What a small binder needs to hold a DUF2442 domain

The target is a DUF2442 domain-containing protein from Mesotoga, a bacterium; DUF stands for "domain of unknown function". The sequence here may be only one domain of the full protein.

Target sequence: MIRIAQAVAAEGLKLKLTFENGVSGTVDFSELATSPLFGPLKNDEFFESVSIVRDGRALAWAEELEICADSLFLRITGKKAEDIFPKTKAAL

The binder is a 76-residue minibinder, built from three helices joined by loops.

Starting design: QFNFEGMSSEEQFLKVFEKAVRDAAKSKGIDLSEKEVKEFMLKHIEKFEKSWLKNYGNNLLFYQKAKKEIEKILSQ

Computed backbone of the complex, before any changes:
Amino acid sequence: MIRIAQAVAAEGLKLKLTFENGVSGTVDFSELATSPLFGPLKNDEFFESVSIVRDGRALAWAEELEICADSLFLRITGKKAEDIFPKTKAAL
Amino acid sequence: QFNFEGMSSEEQFLKVFEKAVRDAAKSKGIDLSEKEVKEFMLKHIEKFEKSWLKNYGNNLLFYQKAKKEIEKILSQ
Repeated sequence: MIRIAQAVAAEGLKLKLTFENGVSGTVDFSELATSPLFGPLKNDEFFESVSIVRDGRALAWAEELEICADSLFLRITGKKAEDIFPKTKAAL
Repeated sequence: QFNFEGMSSEEQFLKVFEKAVRDAAKSKGIDLSEKEVKEFMLKHIEKFEKSWLKNYGNNLLFYQKAKKEIEKILSQ
């Protein structure tokens, strides 16, 4: 199970992330911030208030403004969803 | 509106996807049986899982886009 160990805000709406397995990278949230729901991220102090929640399973700025660790991991590594969710059809 | 306490990411995705299917069908006046909902989900699950991840695994972003896309599929 993929878990975020550290998240550090950087300039330009970026977070530097480290996962418990040692993988690390930077994600740019500028595009997400153009959405009405995530528009508040444009405020630097709000963006910097991010926390790791659900025991490393997500990042959150607020209850509705939550991002899953799996999506962040795929963005950083370039891996496919099939590499981390091989059995989703079987769960139906 | 969703209670995800104790759920894996896959379980959360499936719940939100199912709700989007049911809500899209309702908005189009289409009555889907339980079997038909499951068949729709199986047929399209790979596309919508990718969409969910593209939307950061955020259930509100995904639901809004998924519902609109499912409405289009149901109108074909």

The site on the target has three parts. One is a strand, L65 to C68, with the neighbouring residues V27, F29 and L32. Next come two short helical stretches, D70 to R75 and A81 to I84. The third is the tail from F85 to L92, which mixes greasy residues with the lysines K87 and K89. Off to one side, L37 and F38 form a small greasy patch.

In the starting design, the binder's helix 1 (S9, E10, F13, L14) and helix 2 (M41 to K54) lie along the tail and the short helices. Y56, in the loop after helix 2, reaches the strand, and L60 and L61 in helix 3 cover L37 and F38. Everything below, structures and outcomes alike, is computed rather than measured. Each design changes the best one so far, called the working design.

What happens if helix 3 is reshaped where it meets the greasy patch? The substitutions are L60G, L61F and E49I. L60 touches the target's L37 and E64, L61 touches L37 and F38, and E49 on helix 2 contacts F85 and T88 and hydrogen-bonds to T88. The predicted effect is strongly negative, and the working design stays as it was. The model no longer settles on a reliable placement, so new contacts cannot be read. One plausible reason is poor fit at the patch, with one side chain removed and another enlarged, but E49I may share the blame.

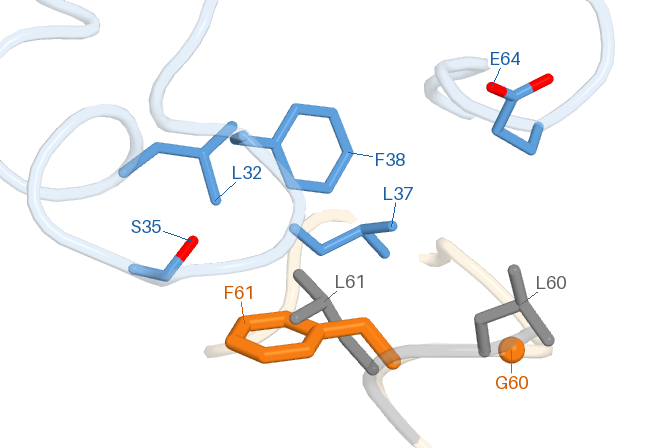
Close-up of L60G and L61F near the target's L37, F38 and E64, with the old side chains gray, the new ones orange and the target's residues blue. Throughout, dashed lines are the polar contacts of just the one model drawn; the text follows the consensus of the predictions, so the two can differ.

Can aromatic bulk on the helices make up for an emptied loop position? This design combines L14Y, L53W and Y56G. L14 touches T88, A91 and L92; L53 sits among S71, L74, A81 and F85, with a backbone hydrogen bond to S71; Y56 covers L32, I67 and R75. In the prediction it comes out level with the working design, which is kept. W53 adds D70 to its neighbours, while Y14 keeps only A91 and G56 keeps only backbone hydrogen bonds, to C68 and S71. The gain in one place may offset the losses elsewhere.

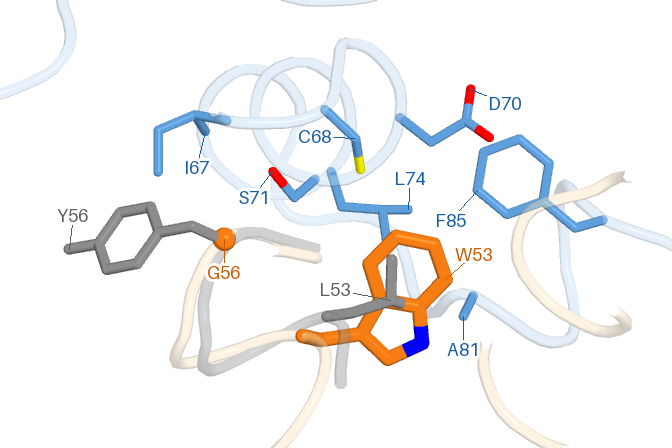
Close-up of L53W and Y56G beside the target's C68, S71, L74 and F85.

Would more aromatic surface help at the two ends of this interface? E10F replaces a glutamate that lies against F85, and K54Y replaces a lysine whose backbone hydrogen-bonds to R75. The pair is a poorer predicted binder, and the working design stands. F10 shifts to T88, Y54 keeps the backbone bond, and S9 loses its hydrogen bond to D70. Swapping a charged side chain for a greasy one near the polar T88 may be part of the cost, though the two substitutions are not separated.

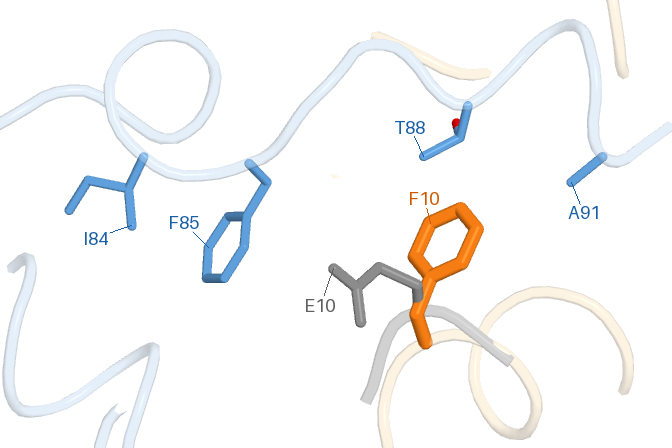
Close-up of E10F with the target's F85 and T88.

What does a larger ring do in the loop? Y56W is paired with I45V on helix 2. Y56 covers L32, I67 and R75 and shares a backbone hydrogen bond with C68; I45 touches T88, K89 and L92. This design outperforms its predecessor in silico and becomes the working design. W56 keeps all of Y56's contacts and adds V27, F29 and L72, while V45 gives up only T88. The wider aromatic surface probably suits this greasy pocket, although I45V could also contribute.

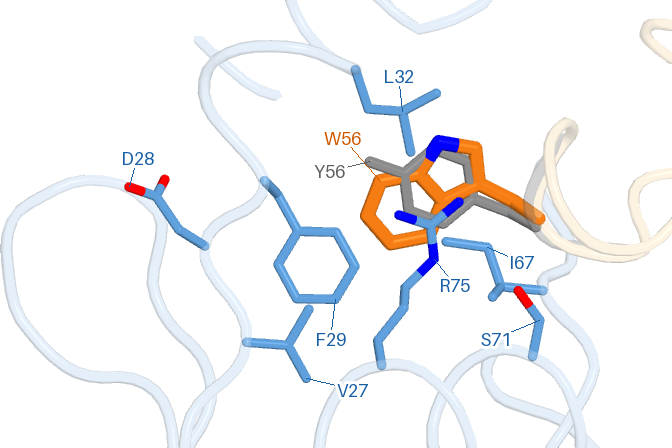
Close-up of Y56W among the target's V27, F29, L32, I67 and R75.

Can helix 2 be trimmed? E46D shortens an acid that has no steady contact in the working design, and W52F shrinks a ring that touches C68. The trimmed version comes out ahead in the prediction and is carried forward. D46 now forms a salt bridge with K89, F52 makes only marginal contact with C68, and E10 gains a hydrogen bond to T88. The attraction between opposite charges at K89 is a likely help, but W52F's share is unknown.

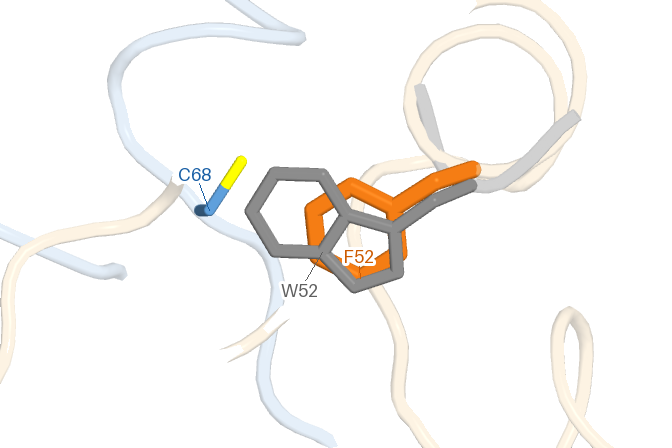
Close-up of W52F near the target's C68.

Does the loop position need a greasy ring, or will a smaller polar one do? W56H is tried together with D46E, which restores the longer acid facing K89. W56 covers V27, F29, L32, I67, L72 and R75. The result is a far poorer predicted binder, so the working design is unchanged. H56 keeps only L32 and I67 from that group, and the backbone hydrogen bonds from L53 to S71 and from K54 to R75 disappear. E46 still pairs with K89, so the likelier problem is the smaller, more polar ring at position 56.

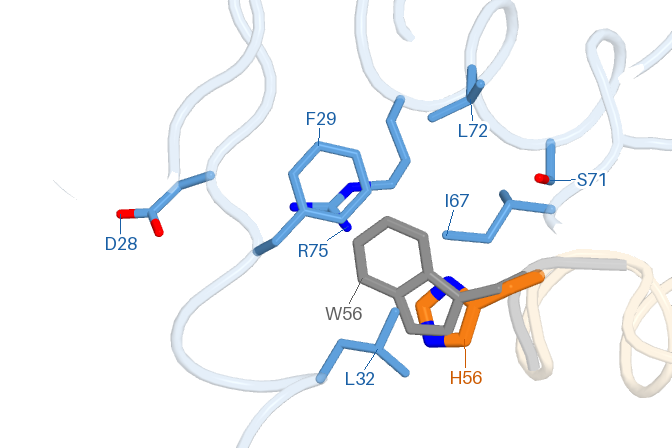
Close-up of W56H with the target's F29, L32, I67, L72 and R75.

How much does E10's polarity matter? E10L removes a side chain that touches F85 and T88 and hydrogen-bonds to T88, both to its side chain and to its backbone. F4D comes with it, at a loop residue whose backbone bonds to R54. The predicted effect is negligible, and the working design is kept. L10 still touches T88, but the hydrogen bonds are gone, as is the one from residue 4. The contacts do not explain why these losses cost so little.

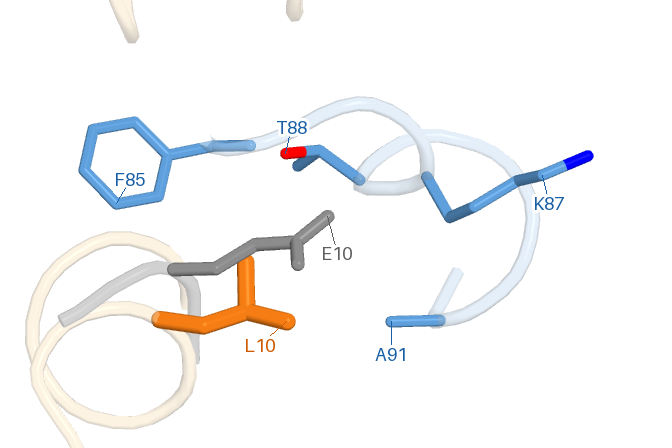
Close-up of E10L near the target's F85, K87 and T88.

Would tyrosine serve as well as tryptophan in the loop now? W56Y joins E5D and K50E, at two positions that only graze the target, near R54 and near A81 and E82. This design underperforms in silico, and the working design remains. Y56 loses V27 and L72 while keeping F29, L32, I67 and R75. A smaller ring covering less of the pocket is a reasonable explanation, though the two charge-bearing positions changed as well.

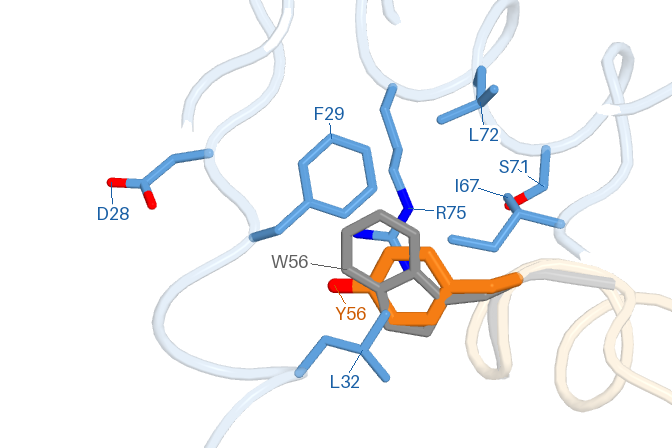
Close-up of W56Y by the target's F29, L32, I67, L72 and R75.

What if tyrosine is paired with a bulkier residue on helix 2 instead? W56Y is combined with V45I, where V45 touches T88, K89 and L92. The pair falls behind in the prediction and is not adopted. Y56 now misses V27, F29 and L72, I45 loses L92, and E10 drops its hydrogen bonds to T88. Reduced coverage of the pocket again fits the result, but V45I cannot be cleared.

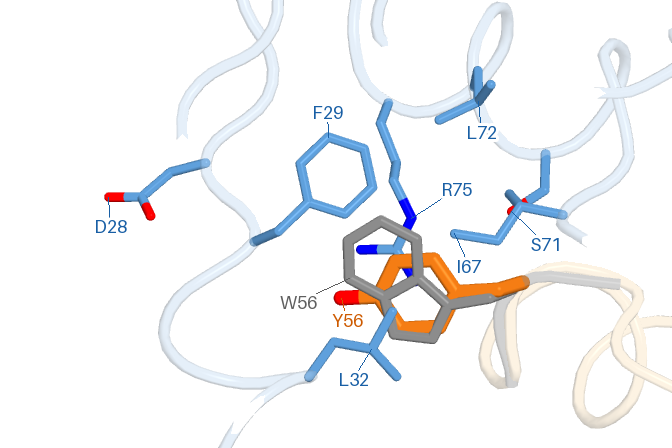
Close-up of W56Y against the target's L32, I67 and R75, with F29 and L72 nearby.

Is it tyrosine's hydroxyl that matters, or the size of the ring? W56F tests a ring without the hydroxyl, alongside K47R at a position with no steady target contact. The predicted effect is negative, and the working design holds. F56 reaches F29, L32, I67 and R75 but not V27 or L72, even though its backbone gains a hydrogen bond to S71. Since R47 touches nothing either, the smaller ring is the likelier cause.

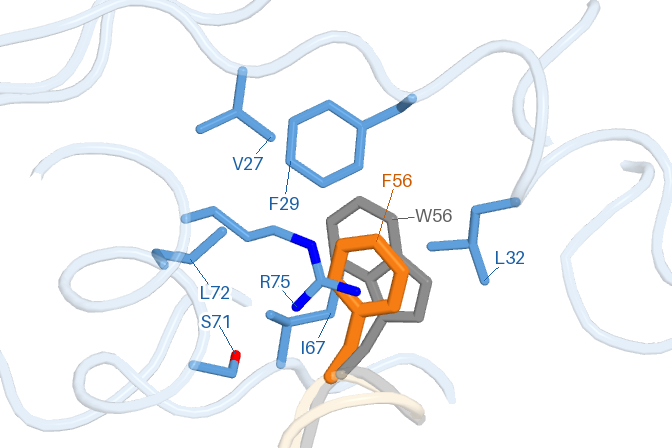
Close-up of W56F with the target's V27, F29, L32, I67 and L72.

Can charge be placed beside the strand and the greasy patch? G57K changes a loop glycine that skims E66, C68 and S71, and L61D changes the leucine resting on L37 and F38. This is a much poorer predicted binder, and the working design is retained. The model finds no trustworthy placement, so any new contacts are unknown. Putting aspartate's charge against two greasy residues is a plausible reason, with G57K a possible accomplice.

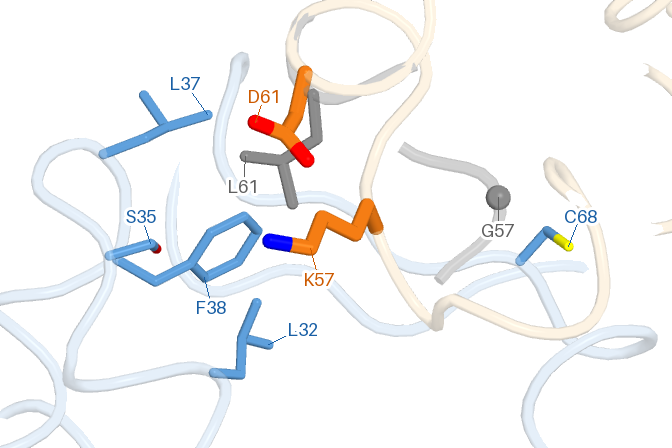
Close-up of G57K and L61D, laid onto the earlier design's pose, near the target's L37, F38 and C68.

What if that leucine is simply removed while helix 2 gains bulk? L61G is joined by V45F and E5V. L61 covers L37 and F38, V45 touches T88, K89 and L92, and E5 barely meets R54. The combination comes out behind in the prediction and is set aside. F45 keeps all of V45's contacts, but G61 hardly reaches L37 and loses F38. Glycine has no side chain to fill the patch, which may explain the drop, though E10 also loses contacts and ends up near the like-charged D70.

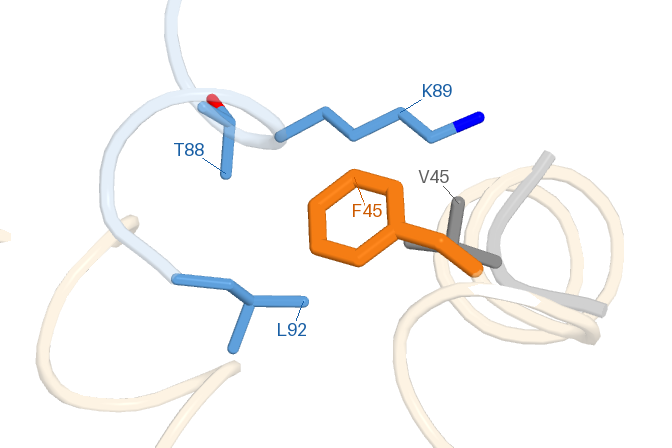
Close-up of V45F with the target's T88, K89 and L92.

How much greasy surface does helix 1 need? F13G and L14N strip back two residues: F13 touches T88, and L14 touches T88 and L92. The predicted outcome is essentially unchanged, and the working design stays. G13 touches nothing steadily and N14 keeps only L92, while S9 and E10 both lose F85. The contacts do not show why so much can go at so little predicted cost.

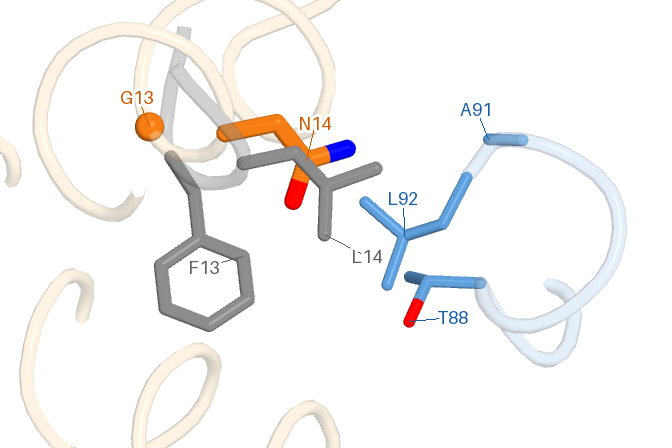
Close-up of F13G and L14N near the target's T88, A91 and L92.

Could an arginine on helix 2 change the picture for tyrosine in the loop? E49R and W56Y are made together with E5D. E49 touches F85 and T88 and hydrogen-bonds to T88. This is a poorer predicted binder, and the working design is kept. R49 keeps those contacts and adds A81, while Y56 again loses V27, F29 and L72. The shrunken loop contact looks the likelier weakness, because R49's own contacts grow.

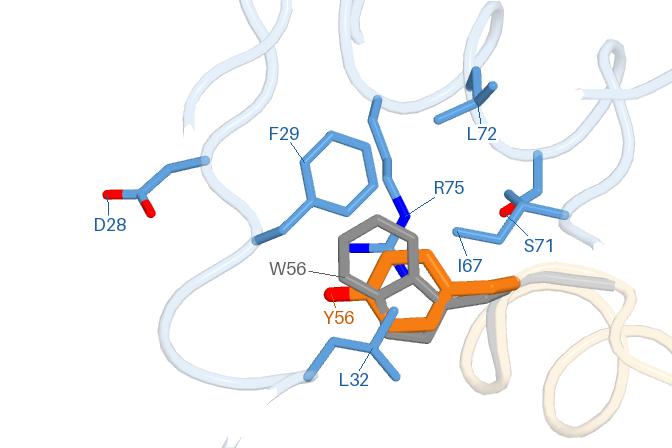
Close-up of W56Y facing the target's F29, L32, I67 and R75.

Are the small polar contacts of helix 1 essential? S9A removes a hydrogen bond to D70 and contacts with D70 and F85. With it come E5R and F52Q, at positions that barely touch R54 and C68. The design lands level with the working one, which is not replaced. A9, R5 and Q52 all lack steady contact, and E10 loses its hydrogen bond to the backbone of T88. Nothing in the contacts accounts for the unchanged prediction.

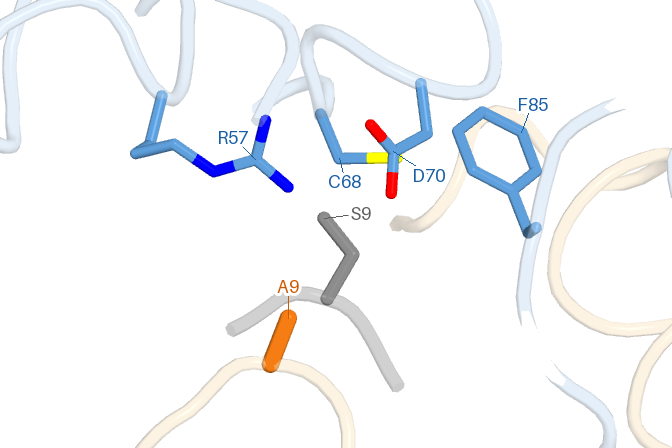
Close-up of S9A near the target's D70 and F85.

What does the arginine do when the tryptophan stays in place? E49R is combined with L14I, where L14 touches T88 and L92, and with E34D, which lies away from the interface. This version outperforms the previous best in silico and becomes the working design. R49 now contacts A81, E82 and F85 and hydrogen-bonds to the backbone of F85, E10 gains a bond to the backbone of K87, and L53 reaches I84. Arginine's attraction to the acidic E82 may help, despite the like-charged K89 nearby, but the three substitutions are not separated.

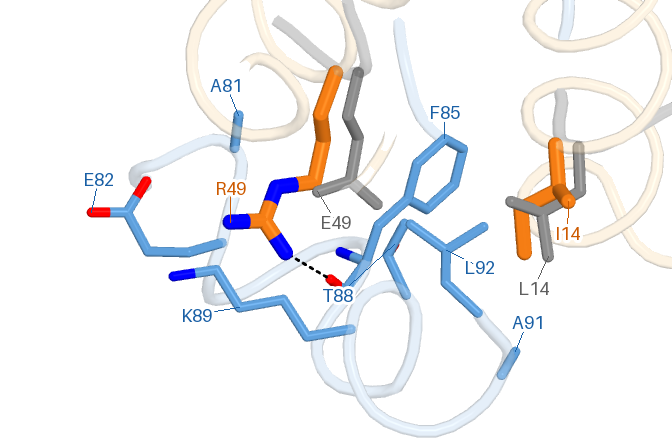
Close-up of L14I and E49R with the target's E82, F85, T88 and K89.

Can the leucine at the centre of the interface carry a charge? L53E replaces a side chain surrounded by D70, S71, L74, A81, I84 and F85. E10K replaces the glutamate bonded to K87 and T88, and N55Y alters a residue that barely meets R75. The predicted effect is strongly negative, and the working design stands. E53 keeps only S71 and L74 and a backbone bond to R75, while K10 loses its hydrogen bonds. A charge in a largely greasy pocket, and a lysine brought towards the target's lysines, are both plausible faults.

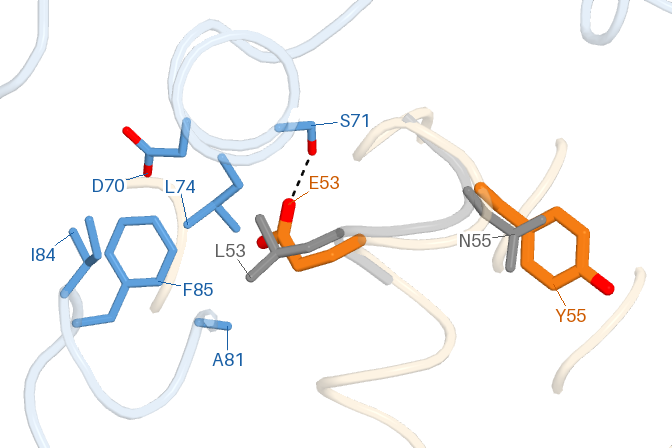
Close-up of L53E and N55Y beside the target's S71, L74, A81, I84 and F85.

Does phenylalanine in the loop do better with different neighbours? W56F comes with I14L and V45I. I14 touches T88, and V45 touches T88, K89 and L92. This design falls far behind in the prediction, and nothing is carried forward. F56 loses only V27, but L14 and I45 lose all steady contact and E10 lets go of K87. The weakened hold on the target's tail may therefore matter more here than the ring.

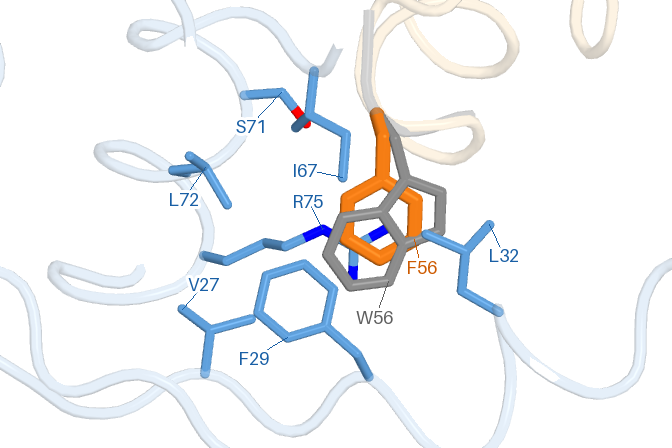
Close-up of W56F among the target's V27, F29, L32, I67 and L72.

Would a big ring at the far end of helix 2 grip the tail better? M41W replaces a methionine that touches L92, and M7E changes a loop residue with no steady contact. The pair is a poorer predicted binder, and the working design is unchanged. W41 does touch more, reaching T88, K89, A90 and L92, but E10 loses K87. The contacts do not settle why the extra surface fails to pay off.

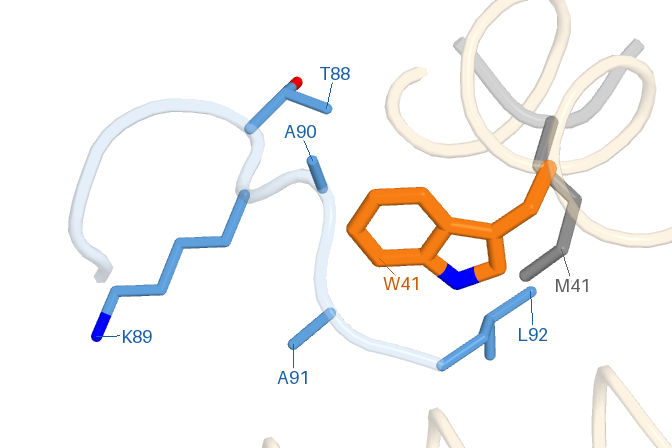
Close-up of M41W with the target's T88, K89, A90 and L92.

The best design overall is therefore the one that introduced L14I, E34D and E49R, on top of the earlier I45V, Y56W, E46D and W52F. It is predicted to be far better than the starting design, with a confidently modelled interface. Whether it binds in reality is unknown.

Final design: QFNFEGMSSEEQFIKVFEKAVRDAAKSKGIDLSDKEVKEFMLKHVDKFRKSFLKNWGNNLLFYQKAKKEIEKILSQ

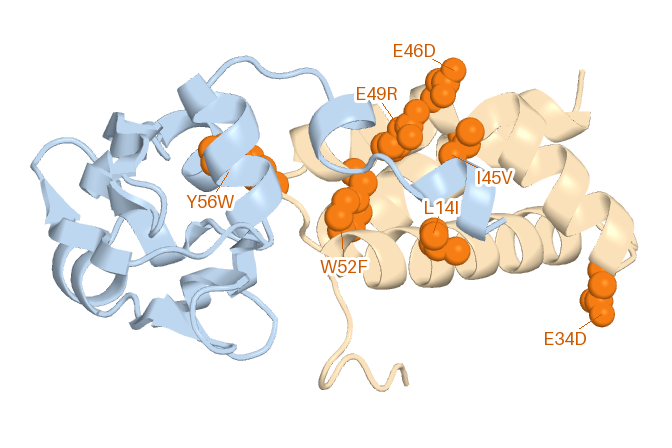
The whole final complex, with the target pale blue, the binder pale orange and the side chains that differ from the start shown as orange spheres.

So what does this target want from a binder? The predictions favor a large, greasy ring at position 56, set among the target's V27, F29, L32, I67, L72 and R75. Tryptophan is in the best design, and every design that replaced it with tyrosine, phenylalanine or histidine fell behind, although each carried other changes too. At position 61, leucine suits L37 and F38. Phenylalanine, aspartate and glycine there all appeared in poorer predicted designs, again never alone.

Position 53 calls for a greasy side chain among L74, A81, I84 and F85. Leucine serves well, tryptophan appeared in a design that held level, and glutamate in one that did much worse. Along the tail, an acid at 46 can pair with K89, and arginine at 49 can reach E82 and F85. Valine at 45 is a sound choice, though the case against larger residues there is tangled up with other changes.

Helix 1 looks more forgiving. Designs with cuts at S9, F13 and L14 held level, and so did one with leucine at E10, while those with phenylalanine or lysine at E10 did worse. What the predictions advise against is a charge in the greasy pockets, a smaller ring at 56, and the assumption that more contact at one position, as with M41W, makes a better binder overall.